Scientist: The target is a DUF2543 family protein from Vibrio: MNESRTPQQNELMDKYYRPVNGSQQRSYDARTDLESHIMKVISKLEYSIDLFDDAIFSATEELESIDMDGQRKEDLLEVIHSLECDKSDFENQKICIERGMEEMCDRFEIETD

The starting design is a 79-residue minibinder: SSKKKDKKKSKIMKVRKKIAKTMKQIREDLKKIVELLERIIKKIGDTDEDDELKEALEKFIKLLKKLLAEFKDKAKDKD

Backbone model:
Amino acid sequence: MNESRTPQQNELMDKYYRPVNGSQQRSYDARTDLESHIMKVISKLEYSIDLFDDAIFSATEELESIDMDGQRKEDLLEVIHSLECDKSDFENQKICIERGMEEMCDRFEIETD
Amino acid sequence: SSKKKDKKKSKIMKVRKKIAKTMKQIREDLKKIVELLERIIKKIGDTDEDDELKEALEKFIKLLKKLLAEFKDKAKDKD
Repeated sequence: MNESRTPQQNELMDKYYRPVNGSQQRSYDARTDLESHIMKVISKLEYSIDLFDDAIFSATEELESIDMDGQRKEDLLEVIHSLECDKSDFENQKICIERGMEEMCDRFEIETD
Repeated sequence: SSKKKDKKKSKIMKVRKKIAKTMKQIREDLKKIVELLERIIKKIGDTDEDDELKEALEKFIKLLKKLLAEFKDKAKDKD
């Protein structure tokens, strides 16, 4: 069990792992720039997922209309299916990117722990 | 009622256009991320001390390149 660390030991670990020189600062800046771009992608995927949800809700409400003919219903079902597939793809891509970012950050920040 | 149906179709079309624009932006950001990762790997070089970091970066690059290809194909389908 790795529960032998005291609060004082954890405080010392935090202090010694912060970058304090120019070489560490350049590595820290490159990591921060990479994380910023990854977070931009994640945010845009989330925005797109919200847009898919809005379109799916709107199309589903129209599908439940009583005065819509059969051809329009079939066309709308294809649109809804396409939107749901695209949303699922974006959700999977977001998850893959989040997992990749987490694995990479673990290697950058906490490999000595 | 015709105007109502045109308005709903326009709303779905407007959302699709926003998503297509966002897909292009995502592709651009992914390209920047791949370029950054490749530069980091180049700076690491052949040092054996960073093999685990290099492997993680290479795996992430493979993932992002696969996603870039998927976004390119979807952009063609949306056109």

Where does it sit?

Colleague: Its two helices lie on a helical surface of the target. The first runs from target Glu62 past Leu51 and Lys44 to Leu34, while the second covers the stretch from Asp89 to Phe108. Every structure and binding outcome here is a prediction, with nothing measured.

Scientist: What happens with Lys11 to Leu and Ile26 to Arg?

Colleague: Both are in the first helix, where Lys11 grazes target Ser58 and Ile26 packs against target Lys44 and Leu45. Predicted affinity decreases sharply, so the start remains the baseline. No reliable pose emerges. Arginine may be unwelcome between a lysine and a greasy leucine, though the mutations are not separated.

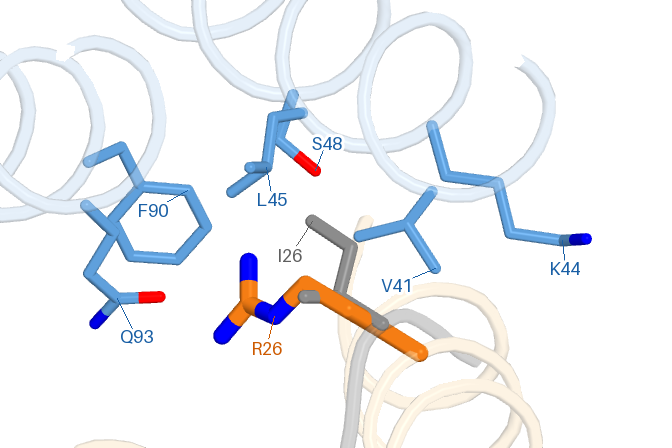
Ile26 to Arg near target Lys44 and Leu45, with the old side chain gray, the new orange and target residues blue. Here and below, any dashes link polar atoms that lie close in one sampled model; the text goes by what most predictions agree on, which may be fewer bonds.

Scientist: And Arg16 to Ala with Met23 to Leu?

Colleague: Arg16 brushes target Ser82 and Leu83, and Met23 rests on target Phe90. The variant is a poorer predicted binder and is dropped. Ala16 has no lasting contact, Leu23 keeps Phe90, and binder Ile40 leaves target Phe108. Lost reach at either position could contribute.

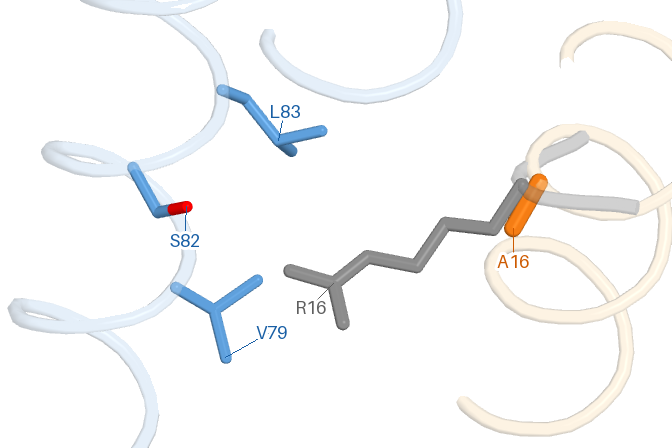
Arg16 to Ala beside target Val79, Ser82 and Leu83.

Scientist: What about Ile19 to Leu and, in the second helix, Leu67 to Ile?

Colleague: Ile19 sits on target Leu51 and Phe52, and Leu67 on target Gln93 and Ile97. Predicted binding is stronger, and this becomes the baseline. Both keep their partners, and Leu19 adds target Ser48. Salt bridges also form from binder Lys8 and Lys74 to target Glu61 and Asp86, respectively. Shifting a branch point may improve fit without sacrificing hydrophobicity.

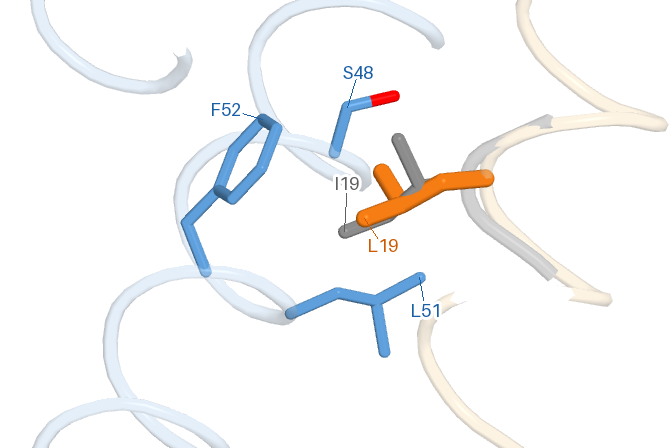
Ile19 to Leu with target Ser48, Leu51 and Phe52.

Scientist: Suppose we take Asp29 to Ser and Lys59 to Ser.

Colleague: Asp29 touches target Val41 and pairs with Lys44, while Lys59 just reaches target Glu103. Predicted binding is unchanged, so the baseline stands. Ser29 only skims Val41, and Ser59 has no steady partner. The salt bridge seems dispensable, perhaps because binder Gln25 now hydrogen-bonds to target Lys44.

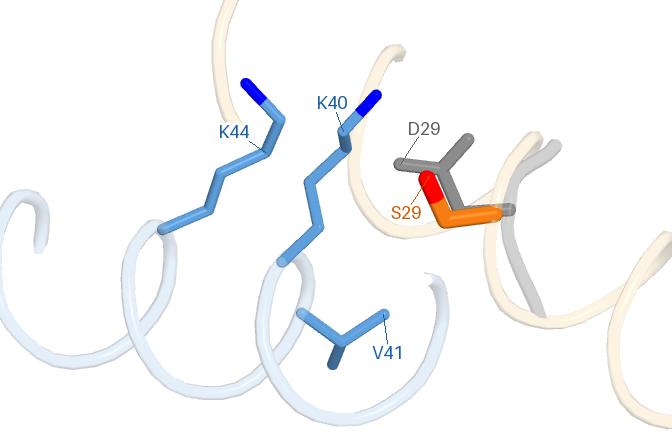
Asp29 to Ser near target Lys40, Val41 and Lys44.

Scientist: How do Lys9 to His and Lys11 to Arg fare?

Colleague: Lys9 has no regular partner, and Lys11 hydrogen-bonds to target Ser58. The pair is predicted to be neutral and is not kept. His9 stays free, and Arg11 preserves the bond, as suits another long, positive donor.

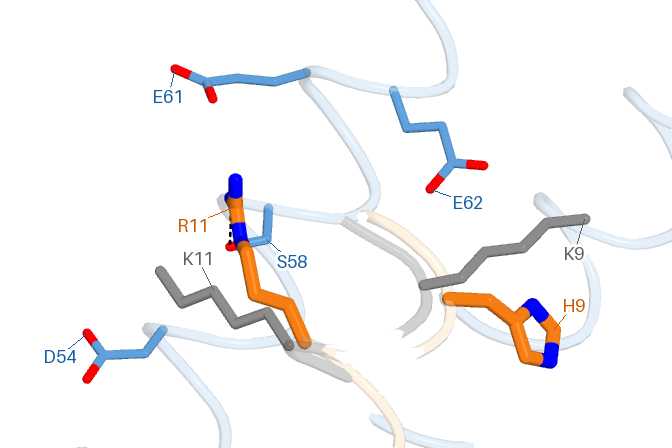
Lys11 to Arg and Lys9 to His, with target Asp54, Ser58, Glu61 and Glu62.

Scientist: And Val15 to Lys with Leu63 to Thr?

Colleague: Val15 contacts target Leu51 and Ala55, and Leu63 contacts target Cys96. Predicted affinity holds level, as does the baseline. Lys15 trades Leu51 for target Ser58 and a salt bridge with Asp54, while Thr63 scarcely meets Cys96. The new charge pair may offset lost packing.

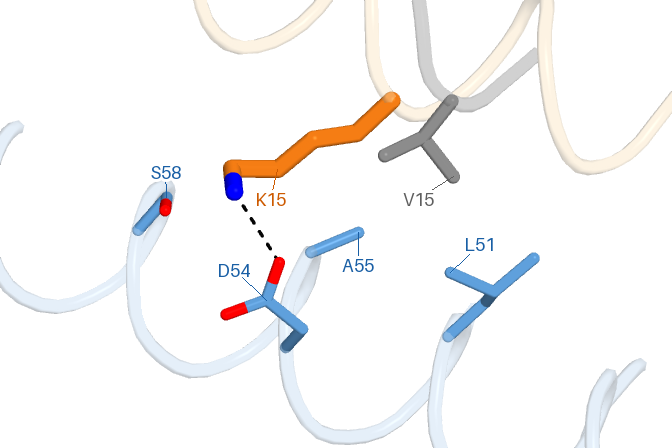
Val15 to Lys among target Leu51, Asp54, Ala55 and Ser58.

Scientist: What do Ile67 to Thr and Lys74 to Gly do?

Colleague: Ile67 lies against target Gln93 and Ile97. Lys74 bridges target Asp86 and Asp89 and leans on Phe90. This variant is predicted to be deleterious and is set aside. Thr67 hydrogen-bonds to Gln93 but loses Ile97, and Gly74 holds nothing. Lost packing, lost charge pairing and glycine's tendency to loosen helices are all plausible causes.

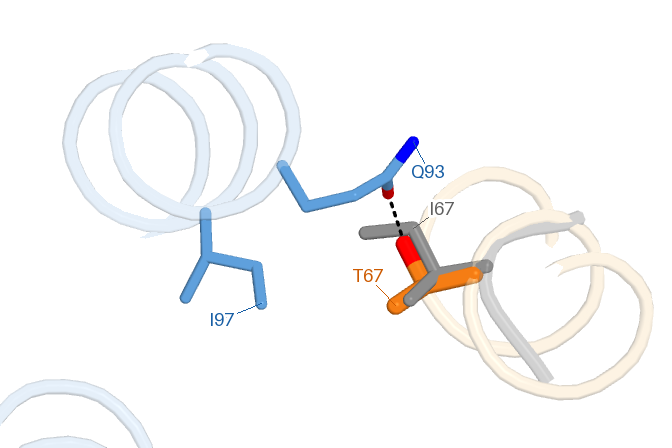
Ile67 to Thr beside target Gln93 and Ile97.

Scientist: How about Leu19 to Phe and Ile33 to Val?

Colleague: Leu19 spans target Ser48, Leu51 and Phe52, and Ile33 meets target His37 and Ile38. Predicted binding is reduced, so neither stays. Val33 keeps its partners, but Phe19 abandons Ser48 and Leu51 for Phe52 and Phe90. The ring may fit this patch less well.

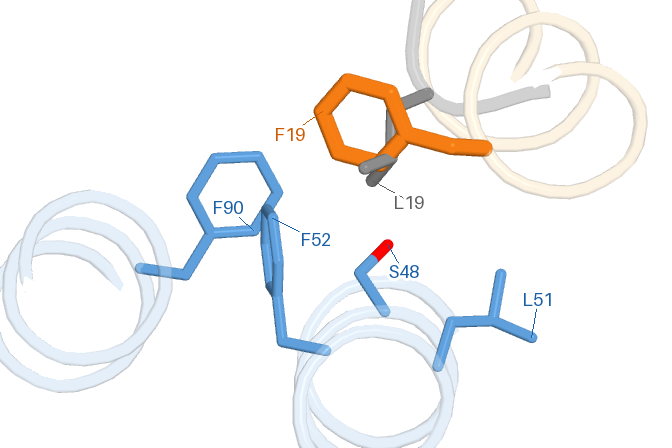
Leu19 to Phe with target Ser48, Leu51, Phe52 and Phe90.

Scientist: And Leu19 to Ala with Leu53 to Met?

Colleague: Leu19 has those same partners, and Leu53, in the second helix, packs against target Arg107 and Phe108. Predicted binding is weaker, and we keep the baseline. Ala19 retains only Phe52, and Met53 only Phe108. Alanine probably underfills the patch, although methionine may share the blame.

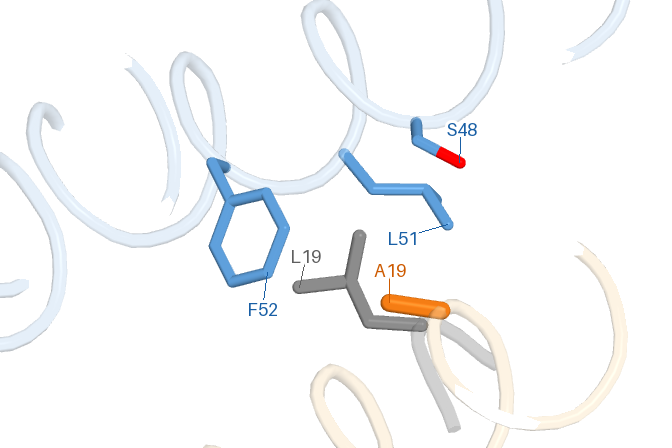
Leu19 to Ala near target Ser48, Leu51 and Phe52.

Scientist: What comes of Ile33 to Trp and Phe60 to Thr?

Colleague: Ile33 touches target His37 and Ile38, while Phe60 nestles among target Ile38, Gly100 and Met104. The result is a much poorer predicted binder, which is discarded. The pose shifts, putting Trp33 on target Val41, Lys44 and Leu45, and Thr60 in a hydrogen bond with Gln93. Adding bulk on one helix while removing a ring from the other probably spoils the fit around Ile38.

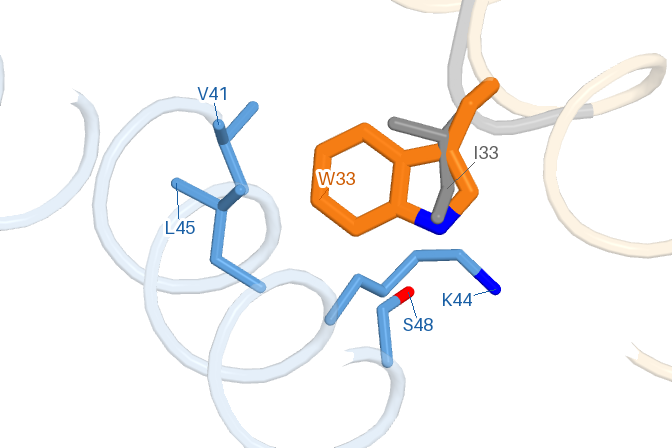
Ile33 to Trp near target Val41, Lys44 and Leu45, with the old binder laid onto the new pose.

Scientist: What about Lys9 to Leu and Gln25 to Met?

Colleague: Lys9 is off the interface, and Gln25 lies along target Lys44. Predicted affinity hardly moves, and the baseline is retained. Leu9 finds no partner, and Met25 still meets Lys44, presumably because either side chain can rest on lysine's hydrocarbon stem.

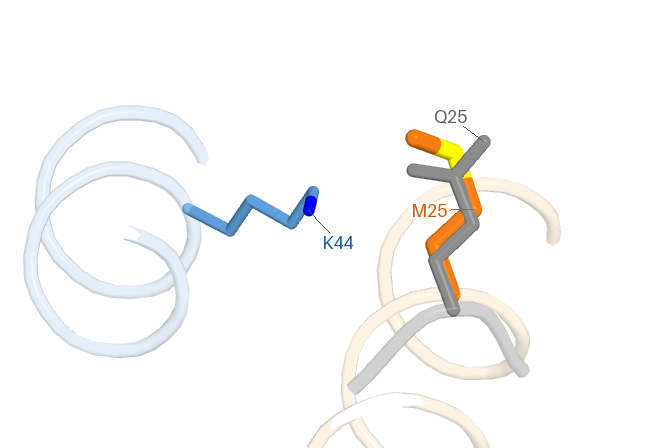
Gln25 to Met beside target Lys44.

Scientist: And Asp29 to Glu with Arg39 to Ile?

Colleague: Asp29 has its target partners Val41 and Lys44, while Arg39 has no steady one. Predicted affinity increases, making this the baseline. Glu29 gives up the salt bridge, hydrogen-bonds to target His37 and packs on Lys40 and Val41. Binder Gln25 bonds to target Lys44. Glutamate's extra reach is a likely help, though Ile39, still without contacts, could act indirectly.

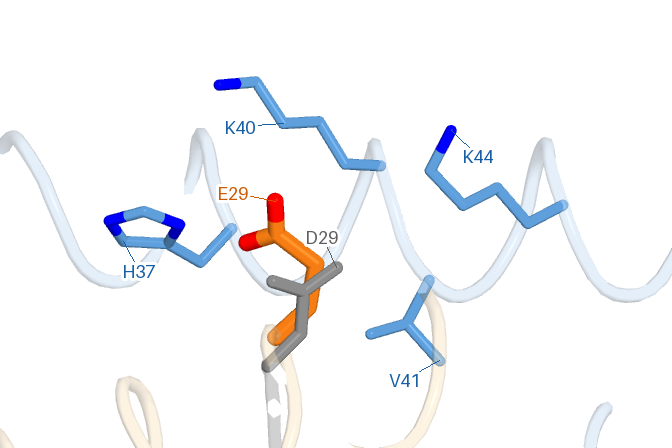
Asp29 to Glu among target His37, Lys40, Val41 and Lys44.

Scientist: How do Ile39 to Asp and Leu53 to Trp compare?

Colleague: Ile39 is free of the target, and Leu53 sits on target Arg107 and Phe108. The pair is predicted to be deleterious and is left behind. Asp39 stays free and Trp53 keeps both partners, but binder Leu57 loses target Phe108. Tryptophan may crowd its neighbor, or aspartate may destabilize the first helix.

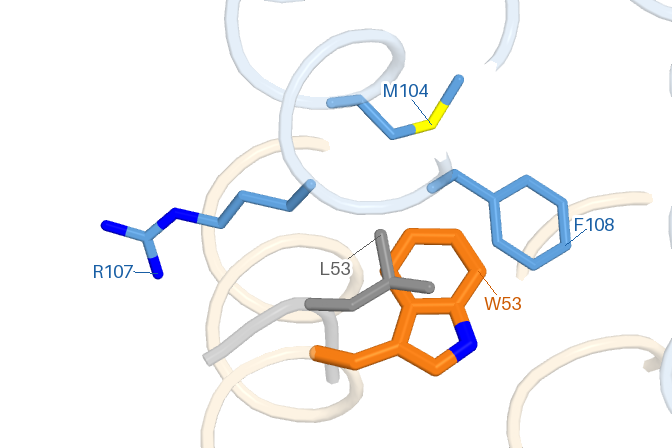
Leu53 to Trp with target Met104, Arg107 and Phe108.

Scientist: What of Lys8 to Leu and Asp77 to Lys?

Colleague: Lys8 pairs with target Glu61 and rests on Glu62, while Asp77 makes no stable contact. Predicted binding is improved, and both join the baseline. Leu8 settles onto target Ser58, Ala59 and Glu62, and binder Lys11 gains a salt bridge with target Asp54. Packing may be worth more here than an exposed charge pair. Lys77 has no partner, but its charge might also contribute.

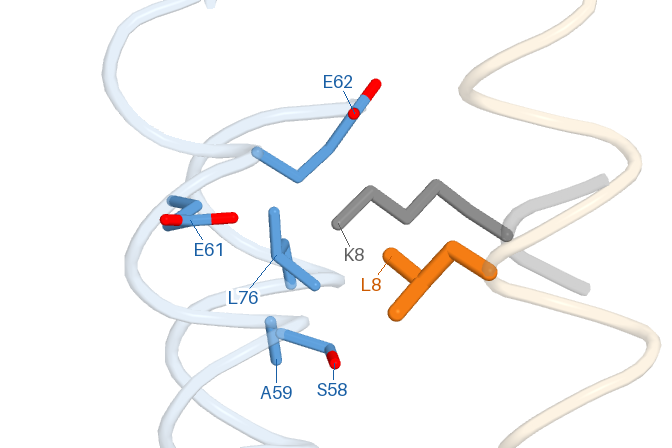
Lys8 to Leu near target Ser58, Ala59, Glu61 and Glu62.

Scientist: And Val15 to Lys, now with Glu52 to Lys?

Colleague: Val15 covers target Leu51 and Ala55, and Glu52 pairs with target Arg107. Predicted affinity decreases, so the baseline holds. Lys15 bridges to target Asp54 as binder Lys11 lets it go, and Lys52 only grazes Arg107. Since Lys15 was tolerated earlier, the charge reversal is suspect, but competition for Asp54 could also matter.

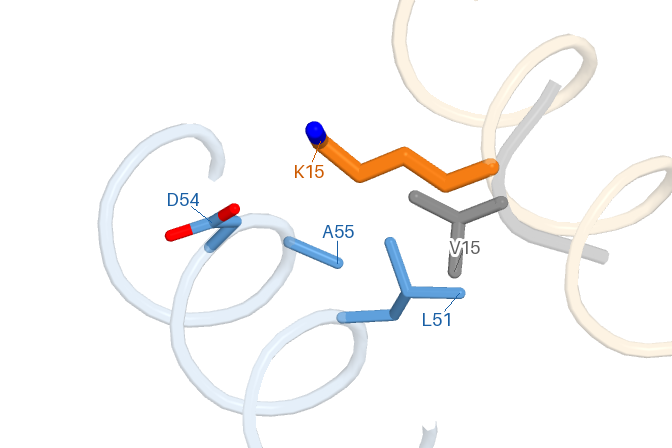
Val15 to Lys beside target Leu51, Asp54 and Ala55.

Scientist: What happens with Ile12 to Thr and Leu36 to Asn?

Colleague: Ile12 now lightly touches target Val79, and Leu36 packs against target Asp33 and Leu34. Predicted binding is far weaker, and the variant is rejected. Thr12 loses contact, Asn36 merely skims its surroundings, and binder Leu8 slips off target Ser58 and Ala59. Polar replacements probably loosen both ends of the first helix.

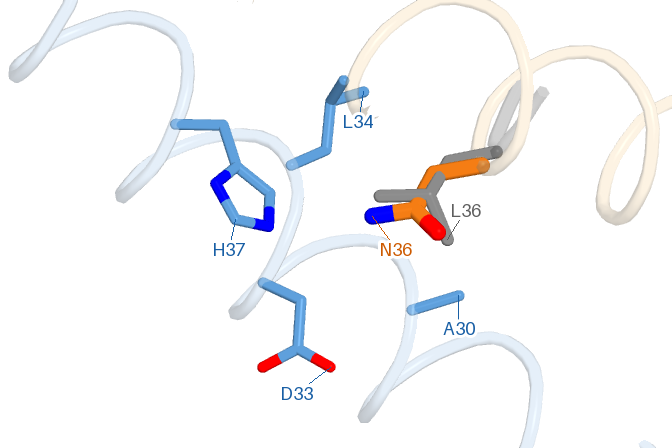
Leu36 to Asn near target Ala30, Asp33, Leu34 and His37.

Scientist: And Ile26 to Thr with Ile33 to Ala?

Colleague: Ile26 contacts target Lys44 and Leu45, and Ile33 contacts target Leu34, His37 and Ile38. The pair is predicted to be neutral and is not adopted. Thr26 makes only glancing contact, and Ala33 keeps just Ile38. Binder Phe60 and Phe71 pick up target Met101 and Leu45, respectively, which may compensate.

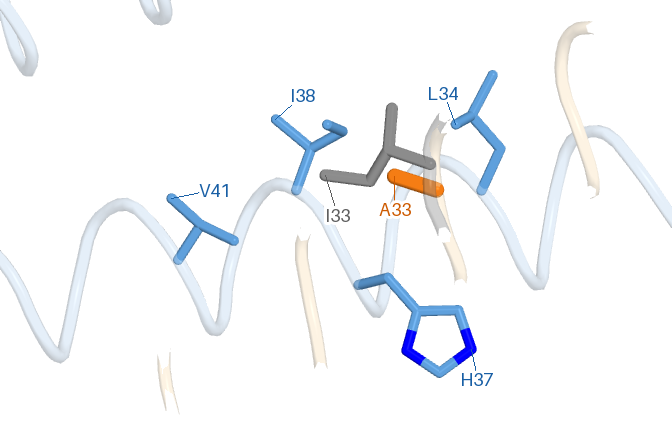
Ile33 to Ala among target Leu34, His37, Ile38 and Val41.

Scientist: Which design comes out best?

Colleague: The one carrying Lys8 to Leu, Ile19 to Leu, Asp29 to Glu, Arg39 to Ile, Leu67 to Ile and Asp77 to Lys. It is a much better predicted binder than the start, with a confidently modelled interface: SSKKKDKLKSKIMKVRKKLAKTMKQIREELKKIVELLEIIIKKIGDTDEDDELKEALEKFIKLLKKILAEFKDKAKKKD

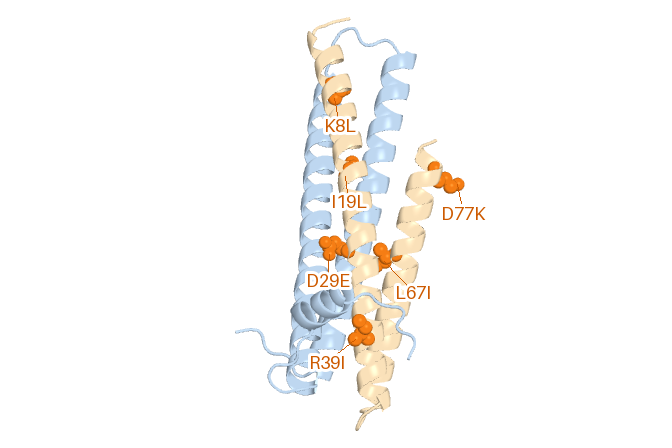
The final complex, target pale blue and binder pale orange, with side chains that differ from the start as orange spheres.

Scientist: So what does this target want?

Colleague: Mutations came in pairs, so individual credit is tentative. The predictions favor hydrophobic packing along both binder helices: Leu8 on target Ala59, Leu19 on Leu51 and Phe52, Leu36 on Leu34, Leu53 on Phe108, Phe60 on Ile38 and Met104, and Ile67 on Ile97. Around that core, they favor binder Glu29 reaching target His37, Glu52 facing Arg107, and Lys74 facing Asp86 and Asp89.

Binder positions 9, 25 and 59 appear tolerant, and 26 and 33 accept smaller side chains. The predictions argue against arginine at 26, tryptophan at 33 or 53, a ring or alanine at 19, positive charge at 52, glycine at 74, and small polar residues at 12, 36, 60 or 67.